Target, an ANTAR domain-containing protein from Ancylobacter: MREHDEIVDAMAISLAQSTCDLADEREVALLLLSAGYDEREIADHRRQAVRLAAASRRTDSICAGLSGGAYG

Starting nanobody, numbered sequentially rather than by an antibody scheme: EVQLLESGGGEVQPGGSLRLSCAASGFTISDYSMSWYRQAPGKQREWVSTILRSGSTEYAESVKGRFTISRDNAKNTLYLQMSSLRAEDTAVYYCAAFYNDRSRGRIYSYWGQGTLVTVKP

Predicted structure:
């Protein structure tokens, strides 16, 4: 695991947990700026972060929000 | 089994302080990005703060200088020290853990049930 993955993961988390339209590049950039990433970081990592966020939003995310019910 | 259990919420006067705790079991918190989120009645869930695997911290602008995120890896517990509390900080606060599963290319999230913080007007 490379240590540089941390920033892509953080961006992807921010995007996945928002209501941002991931296809709207301007909305994505504005969200990431408001989360504290600078323009260079966004330019370097936003495409990978968007792909990871999109994959993470799927409705069949098995581990997301393990809120009770299945175990007794 | 993964569990996150928040505690430390309660009623406080404006300007007051509270420390929230999130006890984790079933995983090691230093391997995860750990965050606090909050949700006030009738509002969307709002990001508050994150501590990354490296220990680097991030804060929403609305809480910078007032809230401090930290973790105690020996106790496997995440903390949020809140000070200078305001009425607008009233919300249910949630602890969240995020894991990037490289084999699936997805970030999975685990959430606690929340602890209520009420700042009296």

The site was mostly helical. Target Asp5, Glu6 and Asp9 formed an acidic patch beside a hydrophobic surface around Ile13 and Leu52. The binder's CDR3 spanned both, CDR2 met the acidic patch, and the framework touched target Gln17. All structures and binding outcomes here were computed, not measured.

## Round 1: positions 102 and 105

The binder received tryptophan in place of Arg102 and leucine in place of Gly105. The arginine had formed salt bridges with target Asp5 and Asp9, while the glycine had only grazed target Leu52 and Ala55. Benchmarked against the start, the variant ranked far higher for predicted binding, and both changes were kept.

The pose shifted. Trp102 lay against target Val8, Gln48 and Leu52 and hydrogen-bonded to Asp9, while Leu105 covered target Arg51, Leu52 and Ala55. Burying more nonpolar surface probably helped, though neither change was tested alone.

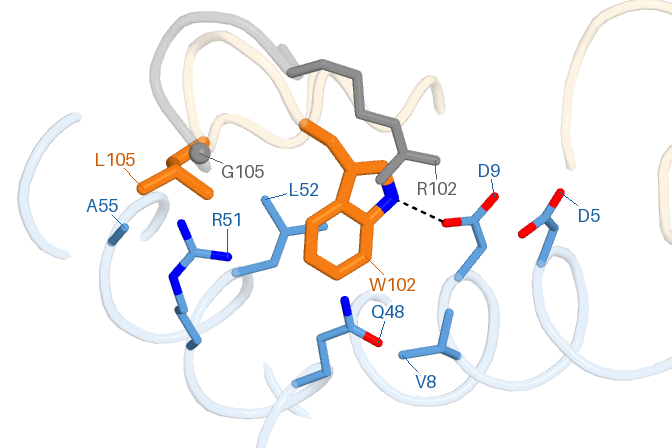
Tryptophan at 102 and leucine at 105 (orange, old residues gray) near target Asp9, Leu52 and Ala55 (blue). In every panel, a dashed line is a polar contact in that particular model; the text follows the consensus of the predictions, so the two can differ.

## Round 2: position 98

Leucine went in place of binder Phe98, which had rested on target Ile13 and Gln17. Of the two, the best design so far was by far the better predicted binder. The variant could not be placed reliably, perhaps because leucine was too short to span both residues.

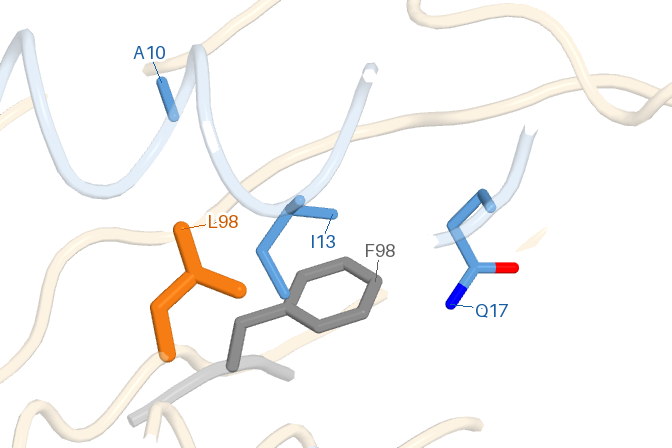
Leucine in place of Phe98, near target Ile13 and Gln17.

## Round 3: positions 59 and 102

The binder took aspartate in place of Tyr59, which had no consistent contact, and arginine in place of Trp102, which had touched target Val8, Asp9, Gln48 and Leu52. Computationally, it bound far less favorably than the best design so far. No dependable pose emerged. Losing the indole ring was a plausible cause, but Asp59 may have contributed.

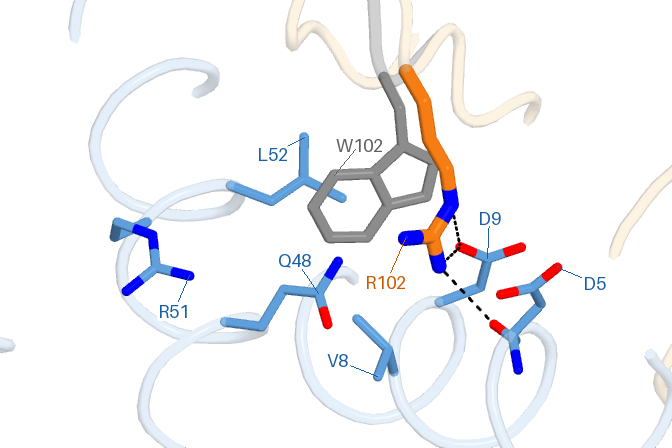
Arginine in place of Trp102, near target Val8, Asp9 and Leu52.

## Round 4: position 107

Valine was tried in place of binder Ile107, which had nestled among target Ala12, Ile13, Leu52 and Ser56, its backbone hydrogen-bonded to that serine. Interaction was predicted to be strongly disfavored, so isoleucine stayed. The pose was uncertain, but losing one carbon may have loosened a close fit.

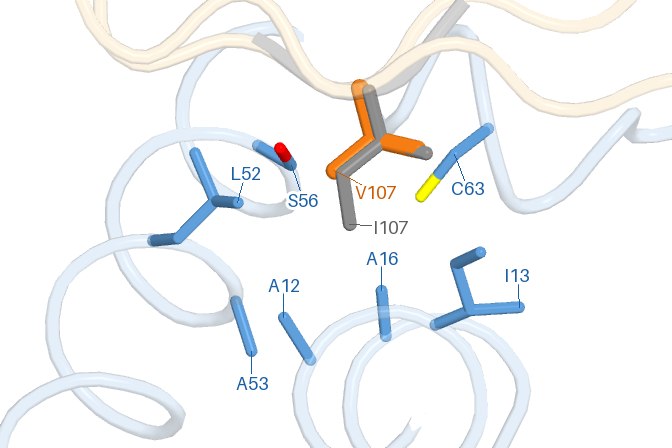
Valine in place of Ile107, near target Ala12, Ile13 and Ser56.

## Round 5: positions 52 and 100

This round put isoleucine in place of binder Leu52, which had touched target Glu6, and serine in place of Asn100. The asparagine had contacted target Asp9, Ile13 and Leu52, hydrogen-bonding to Asp9's side chain and backbone. The prediction flagged a possible affinity loss, and neither change was kept.

Ile52 still met target Glu6, but Ser100 merely touched Asp9, and binder Glu58 lost its hydrogen bond to target Tyr37. Thinner packing at 100 was a reasonable suspect, though not isolated.

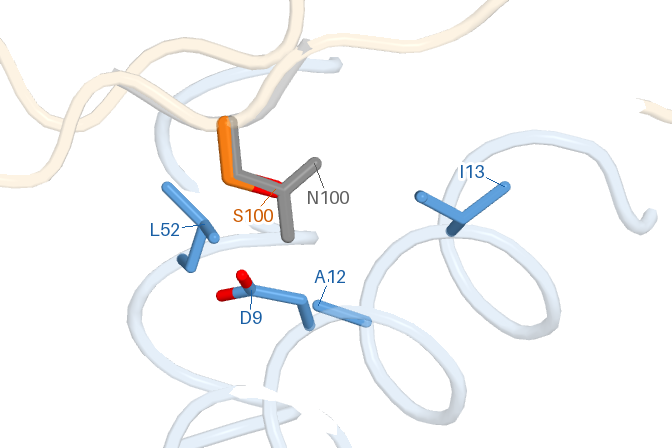
Serine in place of Asn100, near target Asp9, Ile13 and Leu52.

## Round 6: position 106

Tyrosine went in place of binder Arg106, which had touched target Thr59 and formed a salt bridge with Asp60. The modelled interface was plausibly much more stable, making this the best design so far. Tyr106 lay along target Ser56, Thr59 and Asp60 and hydrogen-bonded to Asp60. Broader packing apparently outweighed the lost charge pair.

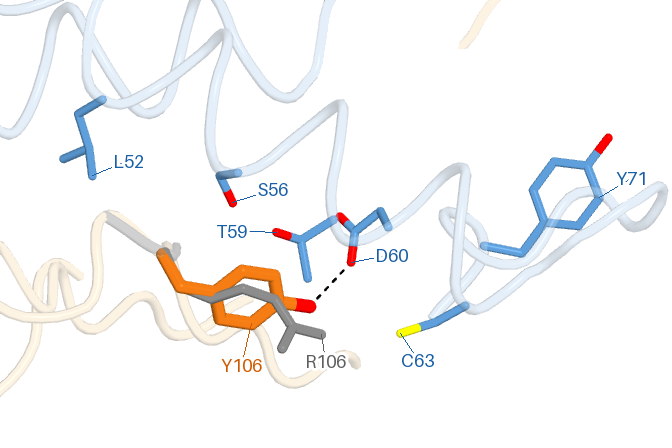
Tyrosine in place of Arg106, near target Ser56, Thr59 and Asp60.

## Round 7: position 100

Next came aspartate in place of binder Asn100, a hydrogen-bonding partner of target Asp9. Against the best design so far, it ranked far lower for predicted binding. There was no trustworthy pose, but a carboxylate beside Asp9 would likely be repelled.

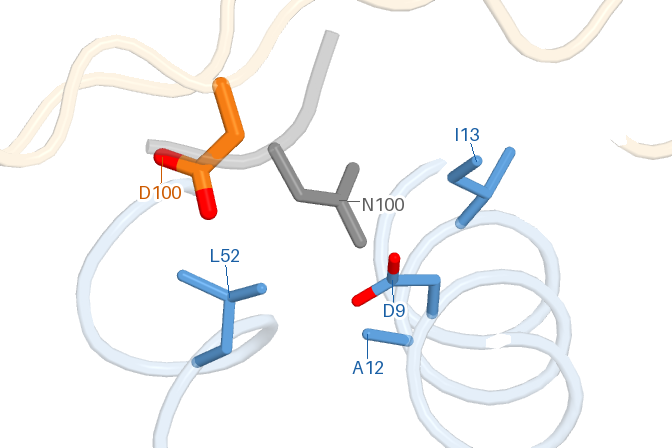
Aspartate in place of Asn100, laid onto the earlier pose near target Asp9 and Ile13.

## Round 8: position 98

Methionine was tried in place of binder Phe98, the ring against target Ile13 and Gln17. The better predicted binder of the pair remained the best design so far. Methionine reached both residues, although binder Glu58 stopped packing against target Tyr37. A flexible chain may have matched this surface less well than a flat ring.

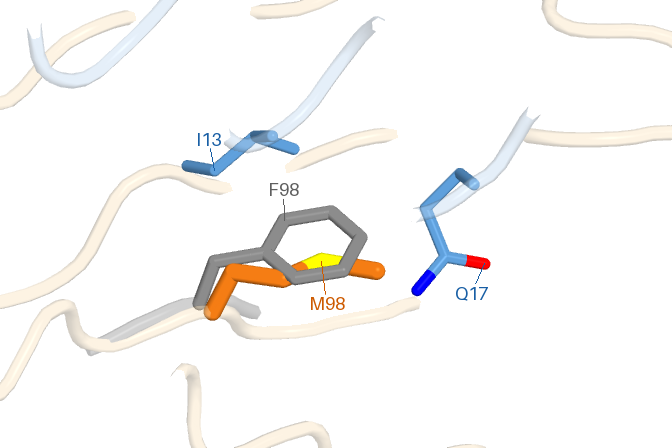
Methionine in place of Phe98, near target Ile13 and Gln17.

## Round 9: position 98

Tyrosine in place of binder Phe98 added a hydroxyl to the ring touching target Ile13 and Gln17. In the computation it bound far less favorably, and phenylalanine stayed. No reliable pose showed why; the hydroxyl may have lacked room or a partner.

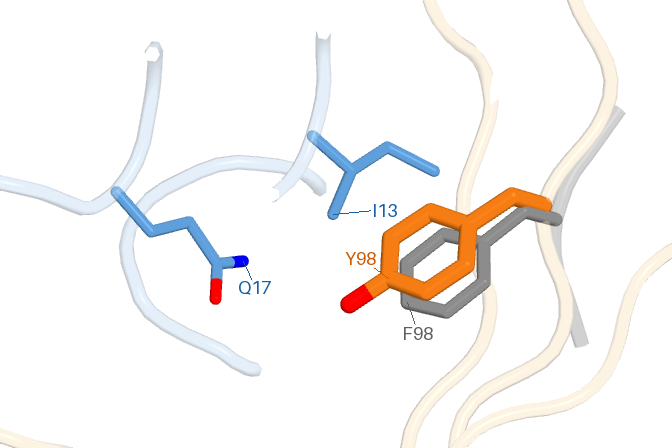
Tyrosine in place of Phe98, near target Ile13 and Gln17.

## Round 10: position 100

Valine went in place of binder Asn100, which had hydrogen-bonded to target Asp9 and touched Ile13 and Leu52. Interaction was predicted to be essentially unaffected, and asparagine was retained. Valine packed against all three without the hydrogen bonds, suggesting that a compact nonpolar fit could make up for them.

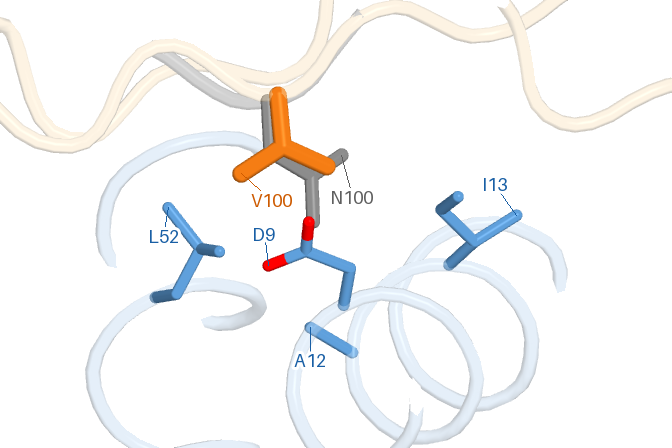
Valine in place of Asn100, near target Asp9, Ile13 and Leu52.

## Round 11: position 107

The binder took methionine in place of Ile107, which had sat among target Ala12, Ile13, Leu52 and Ser56. The prediction pointed to a possible large affinity loss, so the change was dropped.

Methionine kept the backbone hydrogen bond and reached target Ala16, but no longer packed against target Leu52 or Ser56. Binder Asn100 also lost target Ile13. Together with round 4, this suggested a need for isoleucine's particular shape.

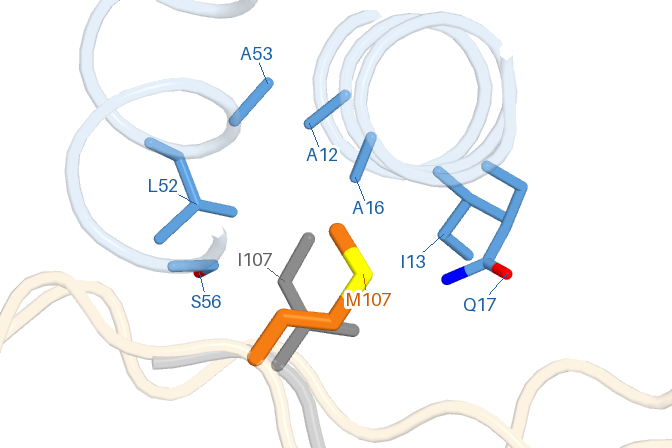
Methionine in place of Ile107, near target Ala16, Leu52 and Ser56.

## Round 12: position 105

Isoleucine was tried in place of binder Leu105, which had covered target Arg51, Leu52 and Ala55. The modelled interface was plausibly much less stable, and leucine stayed. The variant found no convincing pose. Branching next to the backbone may have strained the loop or crowded the target helix.

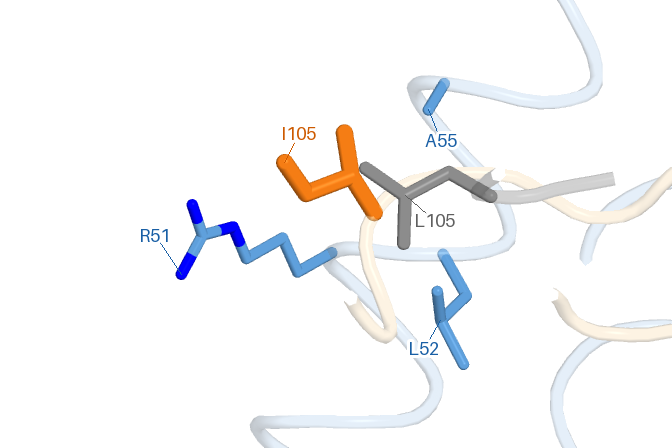
Isoleucine in place of Leu105, near target Arg51, Leu52 and Ala55.

## Round 13: position 33

In CDR1, tyrosine went in place of Ser33, which had only brushed target Ile13. Compared with the best design so far, it ranked higher for predicted binding and was carried forward. Tyr33 packed against target Glu6, Asp9 and Ile13 and hydrogen-bonded to Asp9. It probably filled unused space, with a ring and hydroxyl suited to this partly acidic, partly nonpolar spot.

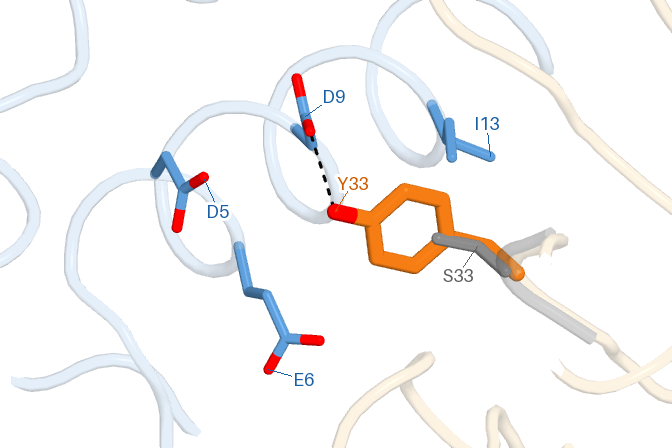
Tyrosine in place of Ser33, near target Glu6, Asp9 and Ile13.

## Round 14: position 53

Lysine went in place of binder Arg53, which had formed salt bridges with target Asp5 and Asp9 and a backbone hydrogen bond to Glu6. Neither design was the clearly better predicted binder, so arginine stayed. Lysine kept only the backbone bond, while binder Leu105 gained one with target Ser56. The salt bridges may have added little, or their loss was offset.

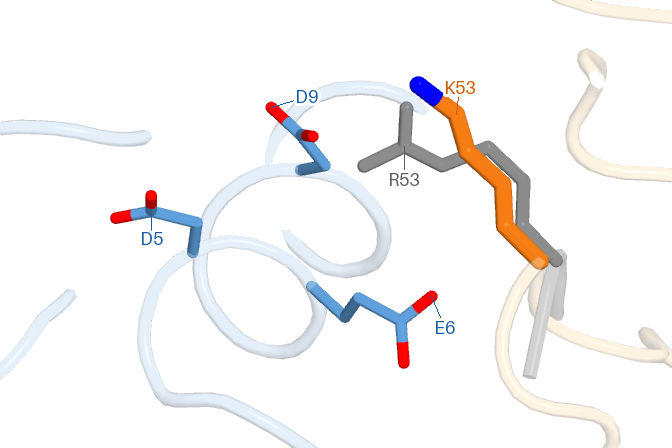
Lysine in place of Arg53, near target Asp5, Glu6 and Asp9.

## Round 15: position 100

Tyrosine was tried in place of binder Asn100, which had lain against target Asp9, Ile13 and Leu52. Computationally, it bound much less favorably than the best design so far. Its placement was unresolved, but the ring was probably too bulky for a space that accepted asparagine or valine.

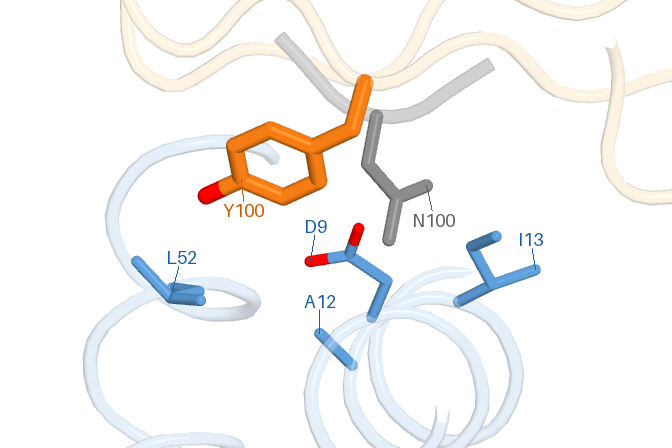
Tyrosine in place of Asn100, near target Asp9, Ile13 and Leu52.

## Round 16: position 105

The binder received phenylalanine in place of Leu105, the neighbor of target Arg51, Leu52 and Ala55. Predicted interaction was about unchanged, and leucine was retained. The ring touched the same three residues. Like leucine, phenylalanine is unbranched at its beta carbon, which may explain why it fitted where isoleucine had not.

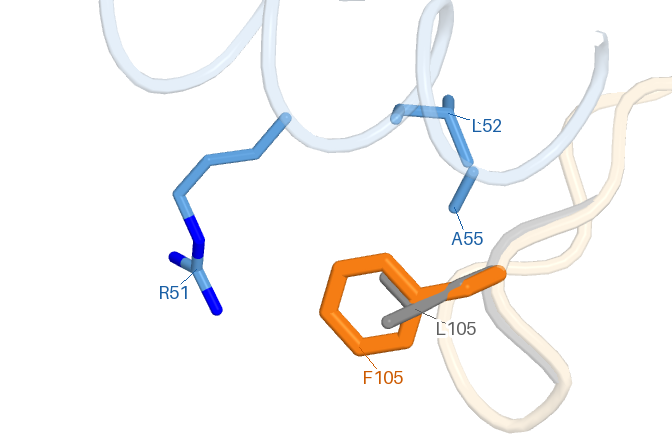
Phenylalanine in place of Leu105, near target Arg51, Leu52 and Ala55.

## Round 17: position 56

Threonine went in place of binder Ser56, which had made no lasting target contact. The prediction marked it as possibly neutral for affinity, and serine stayed. Binder Arg53 gained a salt bridge with target Glu6, but threonine itself engaged nothing consistently, probably explaining the indifference.

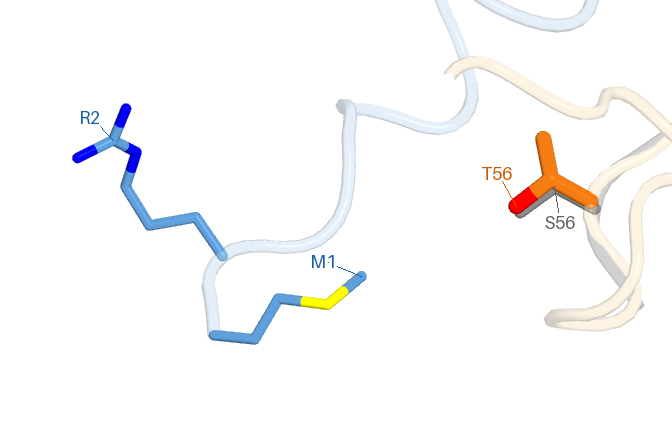
Threonine in place of binder Ser56, with target Met1 and Arg2.

## What the predictions favored

The best design overall came from round 13. Carrying Tyr33, Trp102, Leu105 and Tyr106, it ranked far above the start for predicted binding, with a confidently modelled interface.

Its sequence: EVQLLESGGGEVQPGGSLRLSCAASGFTISDYYMSWYRQAPGKQREWVSTILRSGSTEYAESVKGRFTISRDNAKNTLYLQMSSLRAEDTAVYYCAAFYNDWSRLYIYSYWGQGTLVTVKP

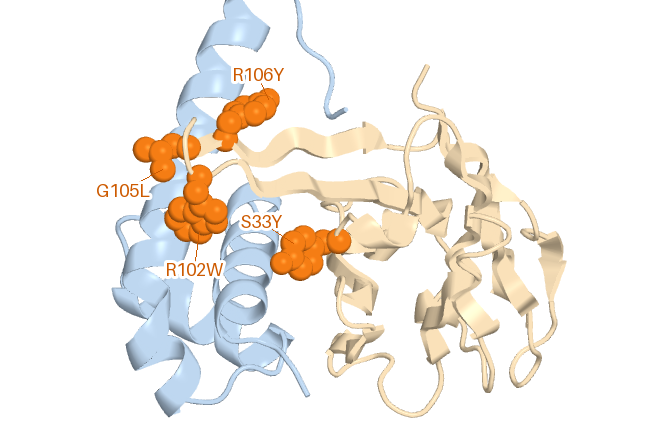
The final complex, target pale blue and binder pale orange, with side chains that differ from the start as orange spheres.

The predictions favored close packing by CDR3: phenylalanine at 98, isoleucine at 107, compact and neutral asparagine or valine at 100, and tryptophan at 102 together with leucine or phenylalanine at 105. At binder positions 33 and 106 they favored tyrosines, which combined packing with hydrogen bonds to target Asp9 and Asp60, respectively. Binder positions 53 and 56 tolerated conservative changes.

They disfavored negative charge or a bulky ring at 100, isoleucine at 105, and even similar substitutes at 98 and 107, where shape seemed to matter as much as hydrophobicity.